Fitting a minibinder to a helix-turn-helix protein

This site on a helix-turn-helix type 11 domain-containing protein from Pseudomonadota poses a mixed chemical problem. Much of it is loop, with prolines and other nonpolar residues lying among glutamines, lysines and arginines. A binder has to cover the greasy parts without leaving polar groups stranded, cut off from both water and a partner.

The target sequence: MWQLEQVTKQQIAFLRKLYLAHLIDDGQHNLLSLQKHTCMPRRTVQDALAACSDIGIEISFIQDGVRNNSGYYHIQTWGPINSAWVGTHLQQIEQLLQIPTPQLTP

The starting binder, a helical protein of 88 residues: SYRMSPEMRAFLESLSEEQLRIVLEILLEAYVEFRRELAEEGEKMSPEEARELSKWIKAWESDLEVAKRILERKFGEDAEEVMRRVLQ

Every structure and binding outcome here is computed, with nothing measured. Each design adds one mutation to the baseline, the best design so far, and only improvements carry forward.

Q: Binder E40, in helix 2, has no steady contact with the target. Where does E40→F stand relative to the baseline?

A: Far behind, in the prediction. The phenylalanine finds no partner either, and contacts with target E5, V7 and T8 disappear elsewhere. Nothing local explains those losses.

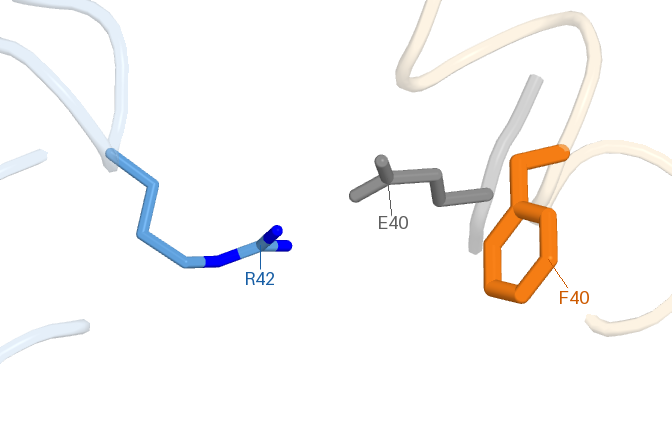
E40→F near target R42, with the old side chain gray, the new one orange and the target blue. Throughout, dashed lines are the polar contacts of just the one model drawn; the discussion ignores those that don't recur across predictions.

Q: Binder E37, in helix 2, hydrogen-bonds to target Q35 and the backbone of target R42. Does E37→Y weaken the interaction?

A: Yes, predicted binding is much weaker, and the binder cannot be placed reliably. A bulky, neutral ring probably cannot reproduce the carboxylate's hydrogen bonds.

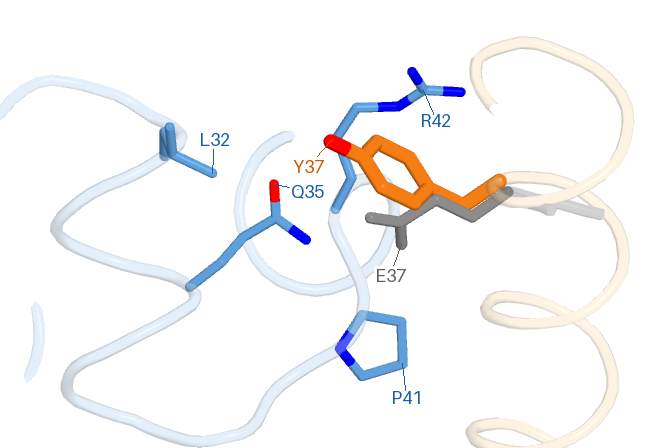
E37→Y overlaid on the baseline's pose, with target L32, Q35, P41 and R42.

Q: Binder F34, in helix 2, rests against target M40 and P41. Say we make F34→L: gain, loss or no real change in binding?

A: A predicted gain, and this becomes the baseline. Leucine keeps only target P41, while binder L15, V23 and I26 pick up target L4, P100 and I12, respectively. Some contacts with target E5, V7 and T8 go. The smaller nonpolar side chain may let the helix settle more comfortably along the site.

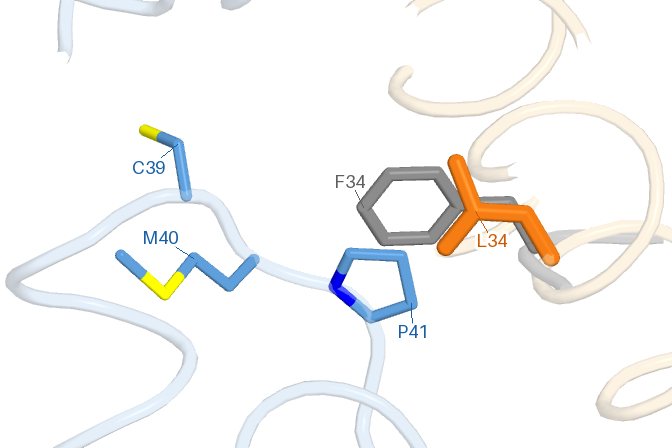
F34→L beside target C39, M40 and P41.

Q: Binder E52, in helix 3, makes no lasting target contact. Would one expect E52→D to bind less well than the baseline?

A: Yes, weaker binding is expected. Aspartate also stays clear of the target, though binder E33 gains a salt bridge to target R43. The contacts do not account for the decline.

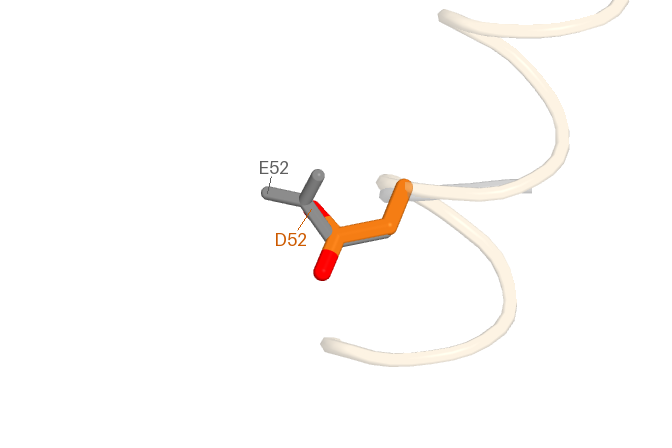
E52→D, with no target residue close enough to draw.

Q: Binder I22, in helix 2, just grazes target V7, T8 and K9. With I22→T, is binding tightened or loosened?

A: Greatly loosened, by the look of the prediction, which finds no dependable binding arrangement. Threonine is smaller and more polar, so this position may need nonpolar bulk despite its light contact.

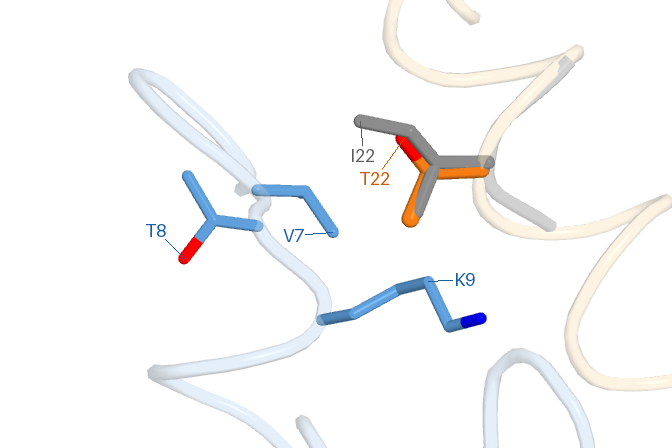
I22→T overlaid on the baseline's pose, with target V7, T8 and K9.

Q: Binder Y2, in the opening loop, lies against target P102, Q103 and L104. Where does Y2→H stand against the baseline?

A: Far behind in computed binding. Histidine keeps target P102 and Q103 but loses L104. The binder shifts, and its A59 and W60 part from target L104 and C39, respectively. The smaller, more polar ring may support this arrangement less well.

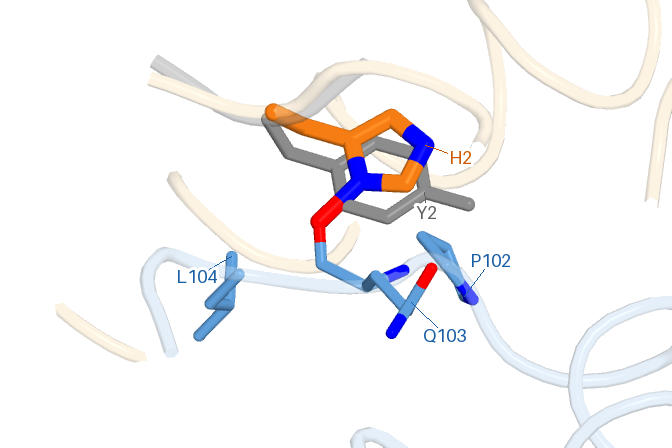
Y2→H with target P102, Q103 and L104, the old binder overlaid on the new pose.

Q: Binder R36, in helix 2, has no consistent target partner. Does R36→A weaken the interaction?

A: No, the modelled interaction is essentially unaffected. Alanine has no partner either, suggesting that the long, charged side chain contributes little. The baseline keeps arginine.

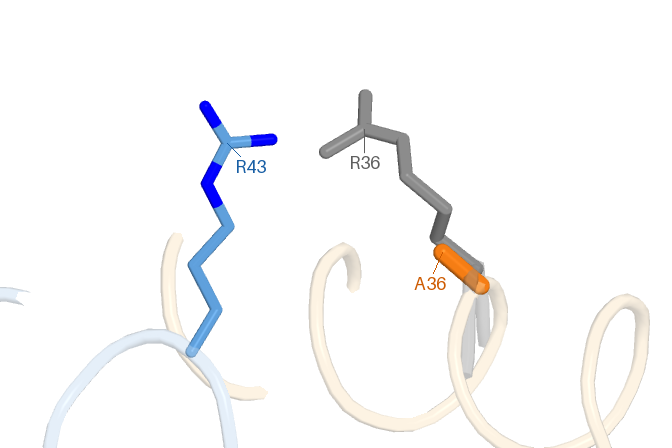
R36→A near target R43.

Q: Binder L12, in helix 1, only brushes target I99. Say we make L12→A: gain, loss or no real change?

A: A large predicted loss, with no convincing placement on the target. So light a contact hardly explains it, but leucine may help hold the binder's own helices together.

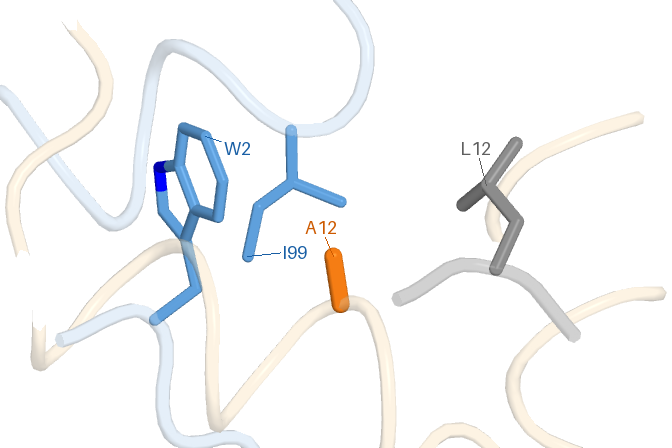
L12→A overlaid on the baseline's pose, with target W2 and I99.

Q: Binder M8, in helix 1, sits against target I99. Would one anticipate weaker binding from M8→R?

A: No, better binding is predicted, and M8→R joins F34→L in the baseline. Arginine hydrogen-bonds to the backbone of target I99 and T101 and leans on target Q103. Binder S5 gains a hydrogen bond to that glutamine, and binder L27 reaches target P102. Meanwhile, binder Y2 releases target P102 and L104, and binder L15 leaves target L4. The likely advantage is that arginine's long reach and hydrogen-bond donors suit the exposed carbonyls where a target helix gives way to loop.

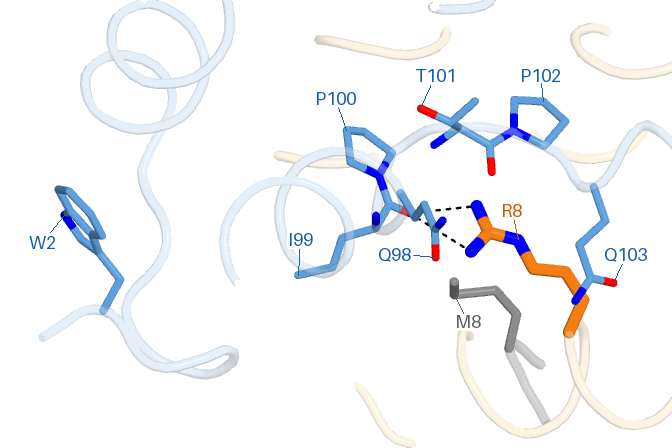
M8→R beside target W2 and the stretch from Q98 to Q103.

Q: Binder W56, in helix 3, spans target Q35, K36, C39 and L104. Does W56→M tighten or loosen binding?

A: It loosens it, according to the prediction. Methionine keeps target Q35 and C39 but misses K36 and L104. Binder W60 also loses target L104, although it and binder V23 gain other contacts. A narrow, flexible chain probably cannot bridge these two parts of the target as the broad ring does.

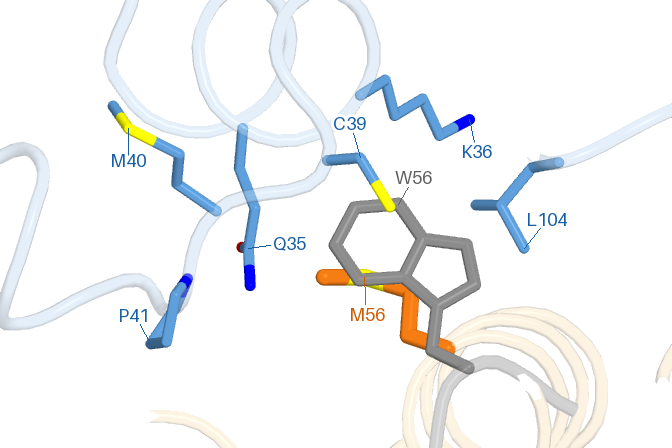
W56→M among target Q35, K36, C39, M40, P41 and L104.

Q: Binder E52, in helix 3, still has no steady target contact. Where does E52→D stand against the present baseline?

A: Level in predicted binding, so it is not kept. Aspartate again finds no partner. The same mutation fares worse before M8→R is present, a difference the contacts leave unexplained.

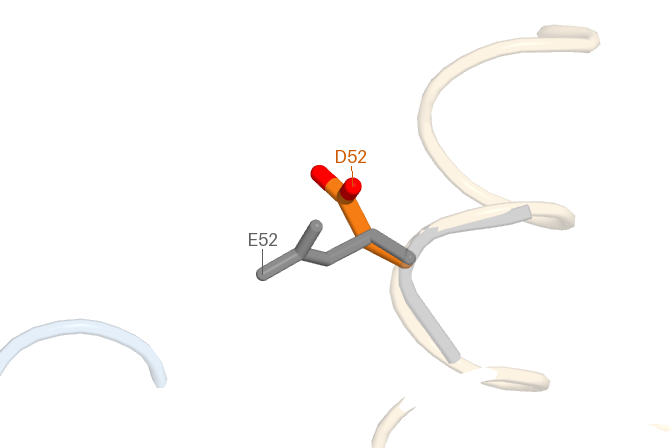
E52→D, with no target residue within drawing range.

Q: Binder E37, in helix 2, now has a salt bridge to target R42 alongside its hydrogen bonds to target Q35 and the R42 backbone. Does E37→L weaken the interaction?

A: Yes, severely in the prediction, and no trustworthy complex emerges. Leucine offers neither charge nor side-chain hydrogen bonds. Together with the tyrosine result, this suggests that the carboxylate is what counts.

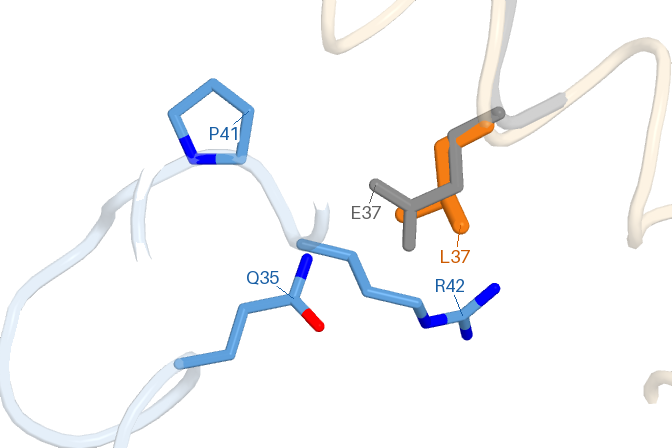
E37→L overlaid on the baseline's pose, with target Q35, P41 and R42.

Q: Binder A50, in helix 3, makes no regular contact with the target. Suppose we introduce A50→V: gain, loss or no real change?

A: No real change is predicted, and alanine stays. Valine does not engage the target either, so its extra bulk probably falls outside the interface.

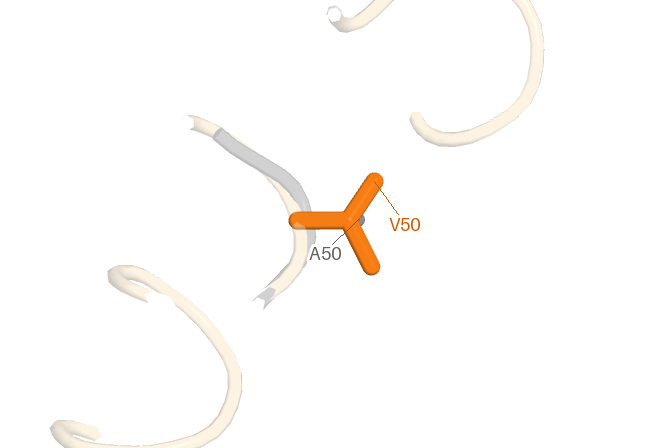
A50→V, with no target residue near enough to show.

Q: Binder I22, in helix 2, still skims target V7, T8 and K9. Would one expect I22→L to bind less well?

A: No, comparable binding is expected, and isoleucine stays. Leucine sits more firmly against those residues and binder Q19 reaches target L4, but binder I26 loses target K9. Set beside threonine, this suggests that size and nonpolar character matter more here than exact shape.

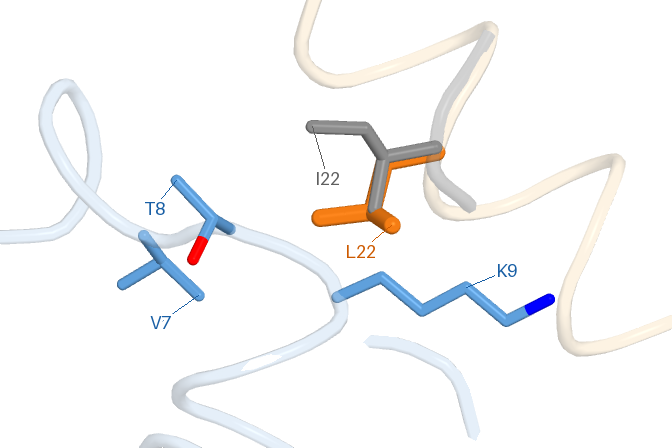
I22→L beside target V7, T8 and K9.

Q: Binder W60, in helix 3, presses against target C39, T101, P102 and L104. With W60→R, is binding tightened or loosened?

A: Seemingly neither, as modelled, so tryptophan remains. Arginine hydrogen-bonds to the backbone of target C39 and touches target P100. The binder shifts, giving up contacts with target T101 and Q103 while its R8 and F11 find new ones among target E94, Q95 and Q98. These exchanges may roughly cancel.

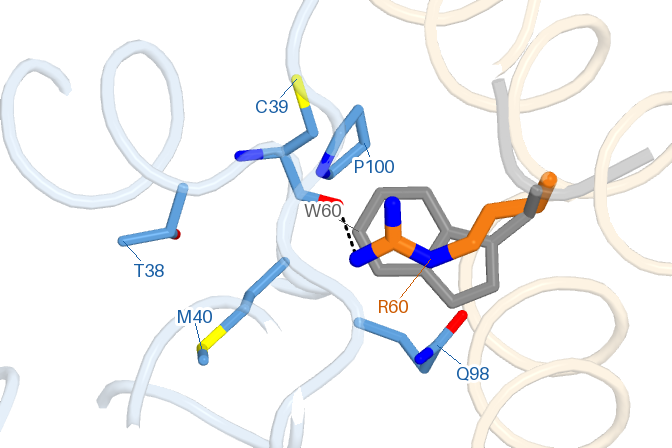
W60→R with target T38, C39, M40, Q98 and P100, the old binder overlaid on the new pose.

Q: Binder E41, in helix 2, makes only glancing contact with target R42. Where does E41→W stand relative to the baseline?

A: About level in the computation, and it is not carried forward. The ring does lie against target R42, but that may merely make up for removing a negative charge near the arginine.

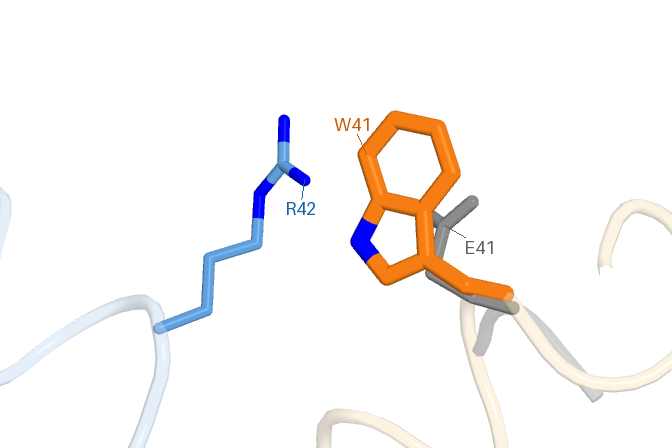
E41→W beside target R42.

Q: Binder A59, in helix 3, touches target P102. Does A59→V weaken the interaction?

A: Yes, predicted binding falls sharply. Valine keeps target P102 and adds L104, and binder V23 reaches target I99. However, binder S5 and R8 lose target Q103, and binder E37 loses its hydrogen bond to the target R42 backbone. The branched side chain may nudge those polar contacts out of alignment.

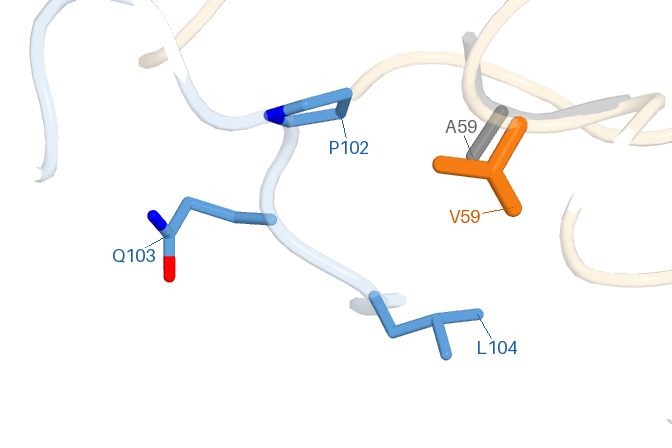
A59→V beside target P102, Q103 and L104.

The best design overall is M8→R + F34→L. It is predicted to bind better than the start, and its interface is modelled with confidence.

Its sequence: SYRMSPERRAFLESLSEEQLRIVLEILLEAYVELRRELAEEGEKMSPEEARELSKWIKAWESDLEVAKRILERKFGEDAEEVMRRVLQ

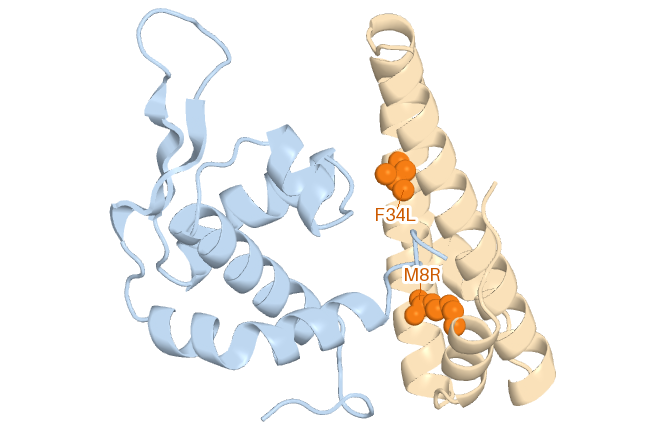
The final complex, with the target pale blue, the binder pale orange and the side chains of M8→R + F34→L as orange spheres.

The predictions favor polar anchors set around well-fitted nonpolar side chains. Binder position 37 wants glutamate facing target Q35 and R42, and position 8 does better with arginine reaching the backbone of target I99 and T101. Binder E25 and E29 also form salt bridges with target K9, though no mutation tests them. For packing, the predictions favor leucine at binder position 34 against target P41, a broad tryptophan at 56, a small alanine at 59 against target P102, and isoleucine or leucine at 22. Binder position 60 accepts either tryptophan or arginine.

In the binder, the predictions argue against replacing the E37 carboxylate, trimming L12 or W56, making position 22 small and polar, enlarging A59 or putting phenylalanine at 40. Tyrosine is also favored over histidine at binder position 2, at least before M8→R. Extra contact alone is a poor guide here, since a snugger side chain can leave predicted binding unchanged or come with the loss of hydrogen bonds elsewhere.